The starting design was a helical minibinder of 67 residues, set against a bacterial GIY-YIG nuclease family protein.

Target sequence: MDKRAEMKLAYKNRPKHMGIFQIRNRVNGKVLLGSSLNLDGMLNRFQMMTQYDWGWKGNSRLDAEMKAYGPENFEIEILDRLKPNEDPLYDYREDLKALEELWLEKLQPYDERGYHKRKP

Starting binder sequence: MISYEEAARKILRALRKELAGREGVSVFELMELAEEEFKKRGYPYDQRAVLKIAAEIMREIERRARQ

Co-folded model of the target and the binder:
């Protein structure tokens, strides 16, 4: 792939809808907070995981409860977003990390509130 | 030329006044408001500066909601 095609692909695939999402157990109110550079893809992943009853890879507490309560008892919601930058090579990782930390402070999704582990 | 610290103070003051009594805002919305203030005043900015100001305002709004 030549350099012009690589830059064109990078511009086409630059993050446009990135931010913070929440997966919530409707029965007990517990939440998992997460971030994504591609919220549309994350919503599609959630739909696929619930449609096929695959659980949730990456968090054993949520995975166990999705299997125990059934996927129909879980919902996903977008909580916040970052604006796209005009630079197609902009690195959003630190921005997303900062945004996620704000939402963790707000929601405190530990113990009876959610699926995150407290950090010592 | 205005320093970032002085620019940030002026924008924070304006946003605190504009958002007095306001609840339930997103950081996305706060970033838009902060960017508008930078543009209106002709101050240079980047996305990290805008996010930093939005984060500060978000924390203040959340602190108010708990009291």
């Amino acid at each position: 792939m030549d350099k012009r095609a690589e830059m064109k692909l990078a511009y086409k695939n630059r993050p446009k809808h990135m931010g913070i999402f929440q997966i919530r157990n409707r029965v007990n109110g517990k939440v998992l907070l997460g971030s994504s550079l591609n919220l549309d893809g994350m919503l599609n992943r959630f739909q696929m995981m619930t449609q096929y009853d695959w659980g949730w890879k990456g968090n054993s507490r949520l995975d166990a409860e999705m299997k125990a309560y059934g996927p129909e008892n879980f919902e996903i919601e977008i909580l916040d977003r970052l604006k796209p930058n005009e630079d197609p090579l902009y690195d959003y990782r630190e921005d997303l990390k900062a945004l996620e930390e704000l939402w963790l402070e707000k929601l405190q999704p530990y113990d009876e509130r959610g699926y995150h582990k407290r950090k010592p | 030329m205005i320093s970032y610290e002085e620019a940030a103070r002026k924008i924070l003051r304006a946003l605190r006044k504009e958002l007095a009594g306001r609840e339930g805002v997103s950081v996305f919305e706060l970033m838009e408001l902060a960017e508008e203030e930078f543009k209106k005043r002709g101050y240079p900015y980047d996305q990290r500066a805008v996010l930093k100001i939005a984060a500060e305002i978000m924390r203040e709004i959340e602190r108010r909601a708990r009291q």

The binder engaged through its second and third helices. On helix 2, Val27 and Phe28 made backbone hydrogen bonds to Asp80 in a target strand. Helix 3 ran along the target helix spanning Glu94 to Lys106, with nonpolar residues in the middle and salt bridges toward either end. All structures, and all verdicts on whether binding rose, fell or held steady, came from computation rather than measurement.

## Design 1: E35V

Binder Glu35, on helix 2, formed a salt bridge with Lys83 in a target loop. Replacing it with valine was expected to hurt, and the starting design remained the baseline. No reliable pose emerged, but the charge pair may have helped hold the starting arrangement.

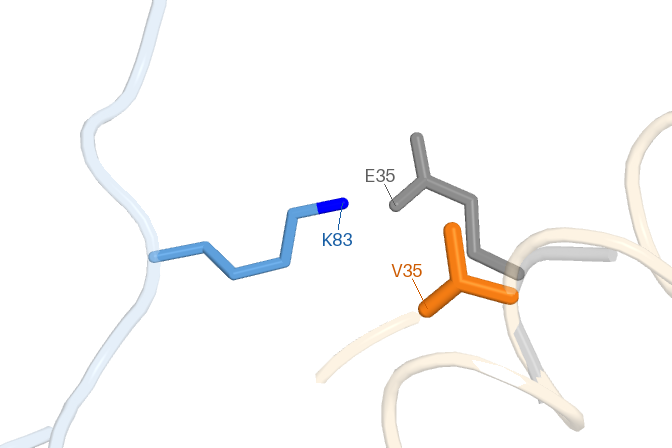
E35V overlaid on the baseline pose, with the old side chain gray, the new one orange and target Lys83 blue. Throughout, dashed lines are the polar contacts of just the one model drawn; the description keeps to bonds found in a majority of the models.

## Design 2: R59H

On binder helix 3, Arg59 rested against target Leu102 and paired with Glu105. With histidine there, the modelled interface deteriorated. The variant could not be placed with confidence; a shorter, mostly neutral ring probably made a poor substitute for arginine's contacts.

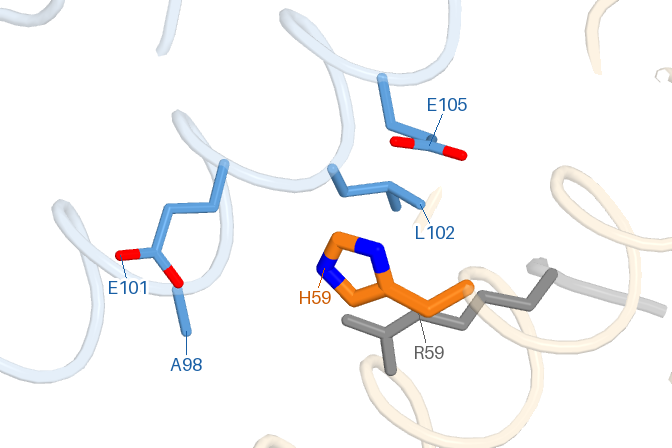
R59H beside target Ala98, Glu101, Leu102 and Glu105.

## Design 3: V27Y and E62Q

Binder Val27 touched target Leu99 as well as bonding to Asp80, while binder Glu62 paired with target Lys106. These replacements were expected to hurt badly and left the pose uncertain. Tyrosine's bulk may have crowded the site, though its effect was not separated from the loss of charge.

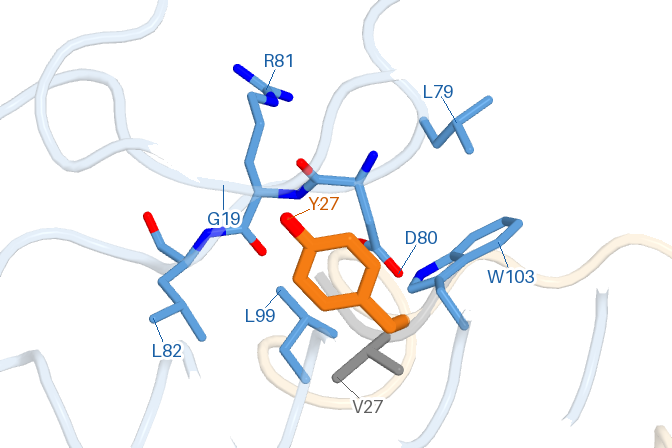
V27Y overlaid on the baseline pose near target Asp80, Leu99 and Trp103.

## Design 4: F28L and R48N

The binder's Phe28 lay across target Arg81, Leu82 and Lys83, and its Arg48 formed salt bridges with target Glu94 and Asp95. The modelled interface deteriorated sharply, with no dependable pose. Losing the aromatic surface, the positive charge facing an acidic patch, or both could have been responsible.

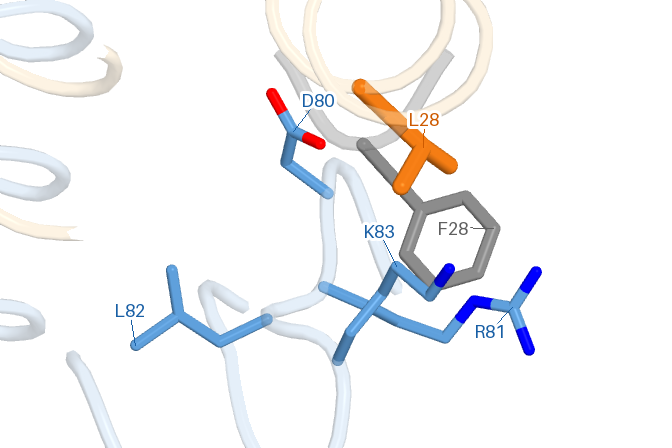
F28L on the baseline pose, with target Asp80 through Lys83.

## Design 5: Q47K and A55W

Binder Gln47 hydrogen-bonded to target Asn85, Asp95 and the Lys83 backbone, and leaned on Tyr90. Binder Ala55 met target Leu102. Changing both was expected to hurt greatly. No convincing placement was found, but lysine cannot accept hydrogen bonds through its side chain as glutamine does, and tryptophan may have been too large.

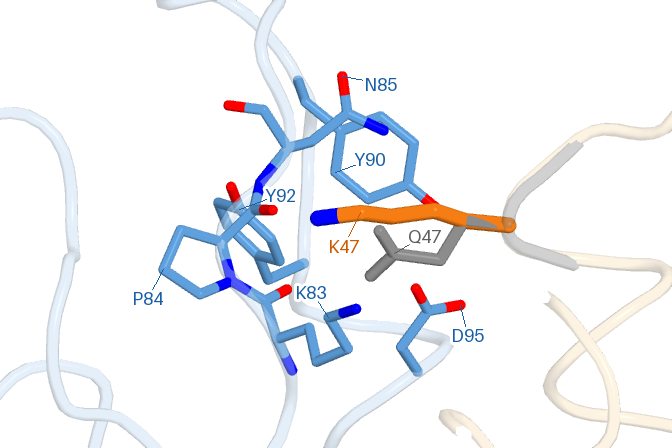
Q47K on the baseline pose among target Lys83, Asn85, Tyr90 and Asp95.

## Design 6: M31L and M58F

The binder's Met31 only grazed target Leu82, as its Met58 did target Asp80. With leucine and phenylalanine in their places, the modelled interface deteriorated. The binder shifted, bringing both new side chains onto target Leu102 and the phenylalanine onto Lys106 too. The backbone hydrogen bonds to target Asp80 disappeared, a loss the new packing apparently did not repay.

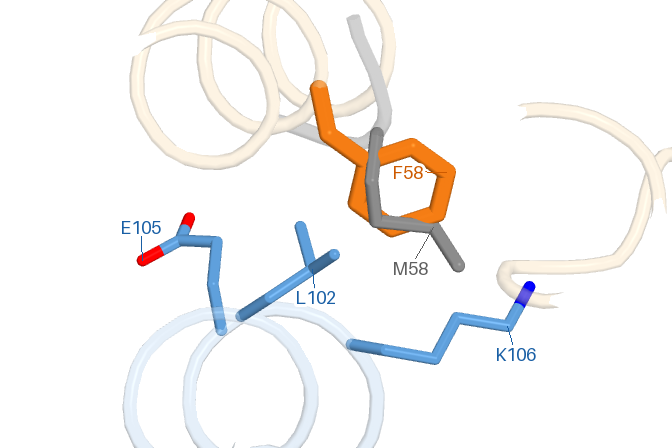
M58F with target Leu102, Glu105 and Lys106, the old binder overlaid on the new pose.

## Design 7: V27P and R59Q

Proline replaced binder Val27, which contacted target Asp80 and Leu99, and glutamine replaced binder Arg59, which contacted target Leu102 and Glu105. The modelled interface improved greatly, and this design became the baseline.

In a shifted pose, binder Pro27 nestled against target Leu102, Trp103 and Lys106, while binder Gln59 touched target Glu105 without a salt bridge. The binder's Val25 gained a backbone hydrogen bond to target Lys106, its Met31 reached target Leu102, and its Phe28 gave up the bond to target Asp80 and the packing against Arg81 and Leu82. Proline's compact, rigid ring plausibly suited the nonpolar face of the target helix, although neither replacement was tested alone.

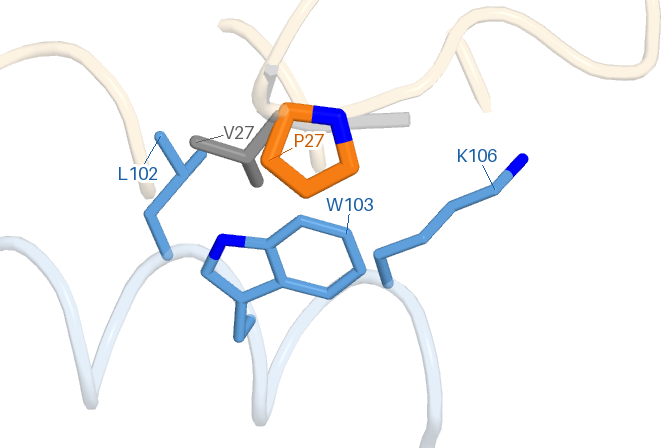
V27P with target Leu102, Trp103 and Lys106, the old binder overlaid on the new pose.

## Design 8: V25A

Val25, in a binder loop, held target Lys106 through a backbone hydrogen bond. Trimming it to alanine was expected to help, and the replacement was carried forward. The bond survived, and binder Phe28, Gln47 and Ala55 gained contacts with target Trp103, Leu82 and Glu101, respectively. Binder Glu32 and Glu35 lost their salt bridges to target Lys83, which seemed dispensable in this pose. The smaller side chain may have let the binder settle more snugly.

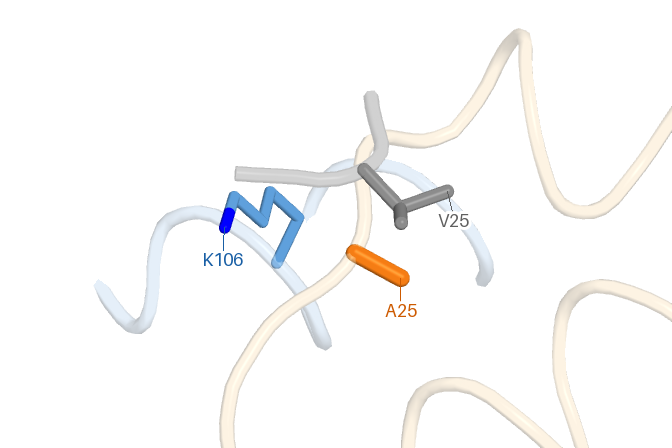
V25A next to target Lys106.

## Design 9: P27M and M31Y

Binder Pro27 sat against target Leu102, Trp103 and Lys106, sharing the leucine with binder Met31. Enlarging both residues made the modelled interface deteriorate severely. No trustworthy pose resulted, so crowding and the loss of proline's rigidity were only possible explanations.

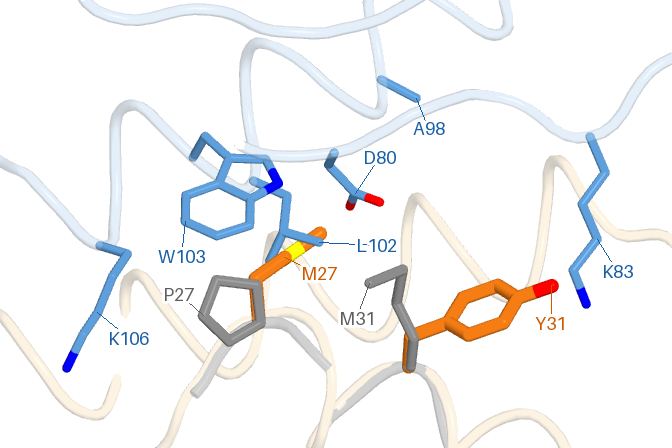
P27M and M31Y on the baseline pose near target Leu102, Trp103 and Lys106.

## Design 10: M58E and E62K

On binder helix 3, Met58 covered target Leu102, Glu105 and Lys106, and Glu62 paired with that lysine. The double replacement was expected to hurt substantially. Both new side chains contacted only target Glu105, the lysine through a salt bridge, and binder Ala25 lost its bond to target Lys106. Trading nonpolar packing for charge and releasing Lys106 probably both contributed.

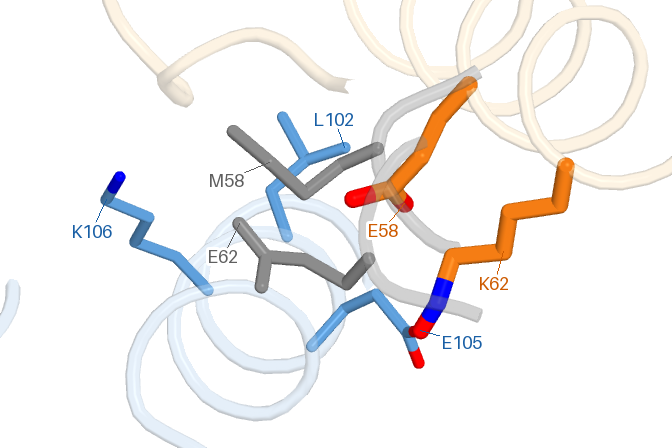
M58E and E62K facing target Leu102, Glu105 and Lys106.

## Design 11: F28P

In the baseline, binder Phe28 lay against target Asp80 and Trp103. Proline here caused a steep deterioration of the modelled interface. It touched the same residues, so the contacts did not explain the result; a smaller surface or strain from consecutive prolines might have mattered.

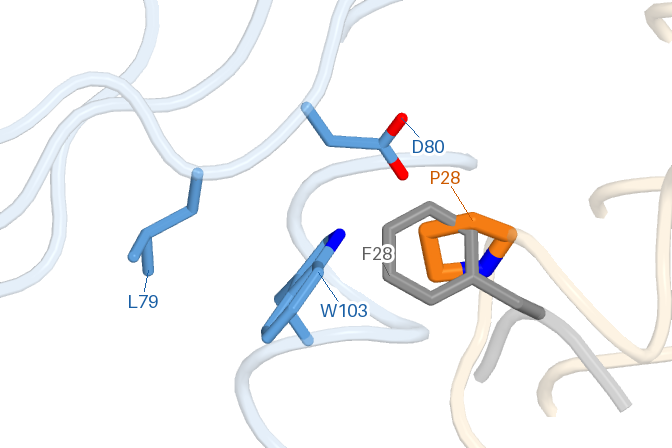
F28P with target Leu79, Asp80 and Trp103.

## Design 12: A55W and E62R

Binder Ala55 fitted against target Glu101 and Leu102, while binder Glu62 bridged to target Lys106. Tryptophan and arginine together were expected to hurt heavily. The tryptophan reached no new partners, and the arginine paired with target Glu105 instead. Excess bulk or a positive charge near target Lys106 could have been the cost.

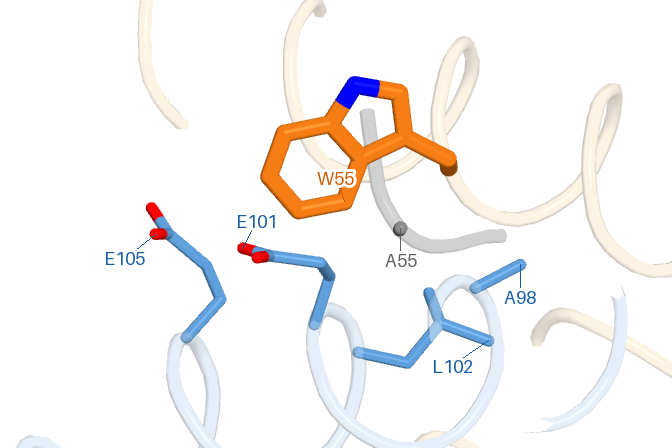
A55W beside target Ala98, Glu101, Leu102 and Glu105.

## Design 13: L51Y and Q59K

Leu51, on binder helix 3, contacted target Ala98 and Leu99, and binder Gln59 touched target Glu105. The modelled interface improved, so both replacements entered the baseline. The tyrosine kept leucine's partners and added target Leu82, while binder Gln47 gained packing against target Asp95. The lysine stayed on target Glu105 without a salt bridge. Fuller packing by the ring and better charge matching were both plausible contributors.

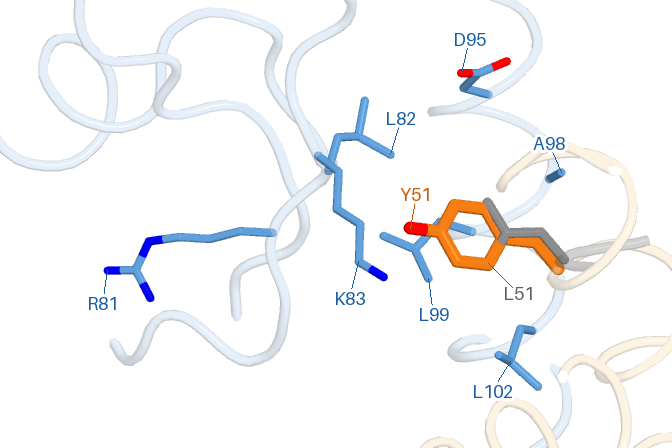
L51Y among target Leu82, Asp95, Ala98 and Leu99.

## Design 14: Y51G and K59Q

Glycine removed the binder's Tyr51 side chain from target Leu82, Ala98 and Leu99, while binder Lys59, beside target Glu105, reverted to glutamine. This was expected to hurt severely, and no reliable pose was obtained. Since an earlier baseline had tolerated Gln59, glycine was the likely cause, perhaps by leaving a cavity and loosening the helix.

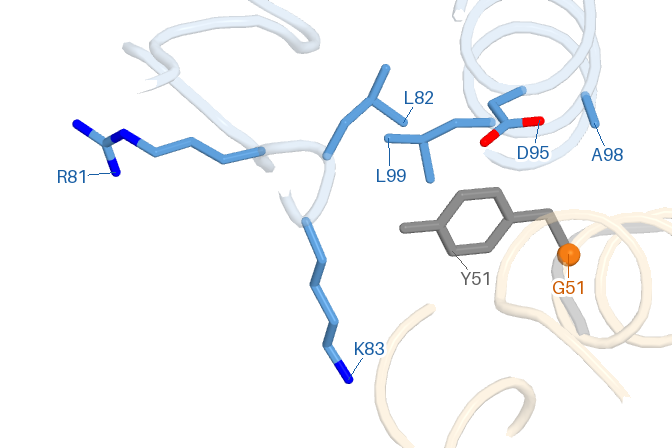
Y51G on the baseline pose, with target Leu82, Ala98 and Leu99.

## Design 15: K52I

Binder Lys52, on helix 3, only brushed target Ala98. With isoleucine, the modelled interface deteriorated drastically and the placement became uncertain. So slight a contact did not account for a loss this large.

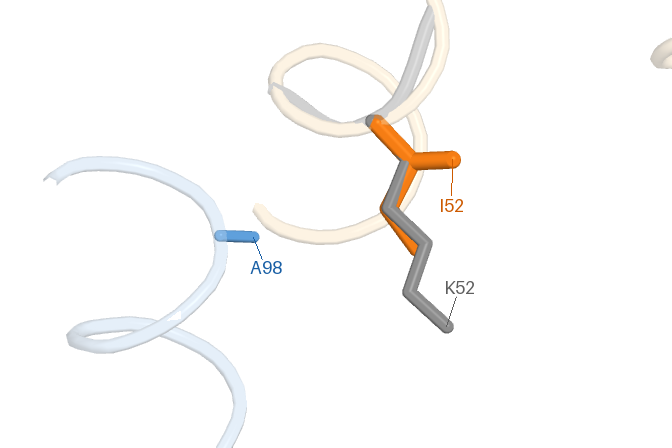
K52I on the baseline pose near target Ala98.

## Design 16: R48Y and K59I

Binder Arg48 lay along target Glu94 and formed a salt bridge with Asp95, while binder Lys59 met target Glu105. Replacing both was expected to hurt greatly. The pose was unresolved, but removing positive charges opposite acidic target residues was a likely reason.

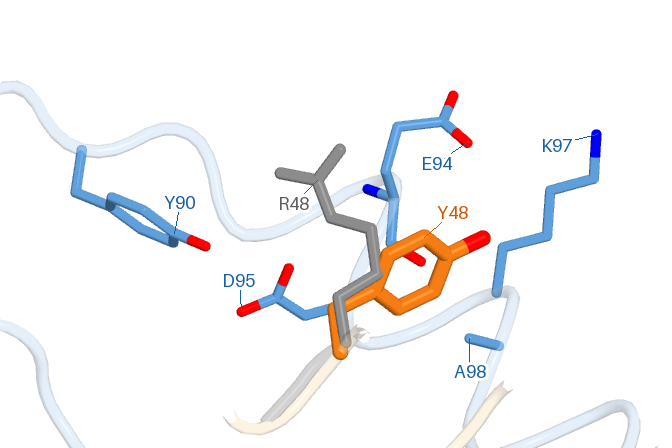
R48Y on the baseline pose near target Tyr90, Glu94 and Asp95.

## Design 17: E62N

Asparagine replaced binder Glu62, the salt-bridge partner of target Lys106. The modelled interface held about level, and the baseline kept glutamate. The asparagine hydrogen-bonded to the backbone of target Glu105, and binder Ala55 lost touch with target Glu101. A neutral hydrogen bond apparently could stand in for the charge pair.

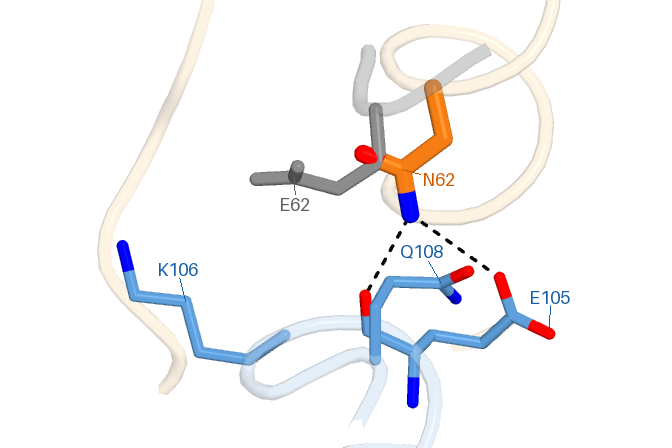
E62N with target Glu105, Lys106 and Gln108.

## The resulting binder

Design 13 was the best overall, carrying V25A, V27P, L51Y and R59K relative to the start, with a greatly improved and confidently modelled interface.

Final binder sequence: MISYEEAARKILRALRKELAGREGASPFELMELAEEEFKKRGYPYDQRAVYKIAAEIMKEIERRARQ

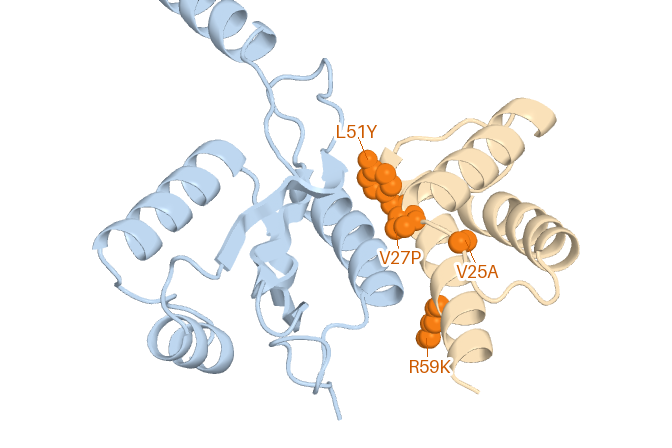
The final complex, with the target pale blue, the binder pale orange and side chains differing from the start as orange spheres.

The predictions favored covering the target's Leu102, Trp103 and Lys106 with a nonpolar cluster of binder Pro27, Phe28, Met31 and Met58, alongside small alanines at 54 and 55. They also favored a small residue at binder position 25, bonding through its backbone, and a large one such as tyrosine at 51, reaching target Leu82, Ala98 and Leu99.

Around that core, the preferred binder had hydrogen-bonding Gln47, positive Arg48 and Lys59 facing target acids, and Lys52 retained. Binder position 62 accepted glutamate or asparagine. The predictions argued against proline at binder position 28, glycine at 51 and isoleucine at 52. Less certainly, because the replacements came in pairs, they disfavored bulk at 27, 31 and 55, a negative charge at 58, a positive charge at 47 or 62, and loss of the charge at 48.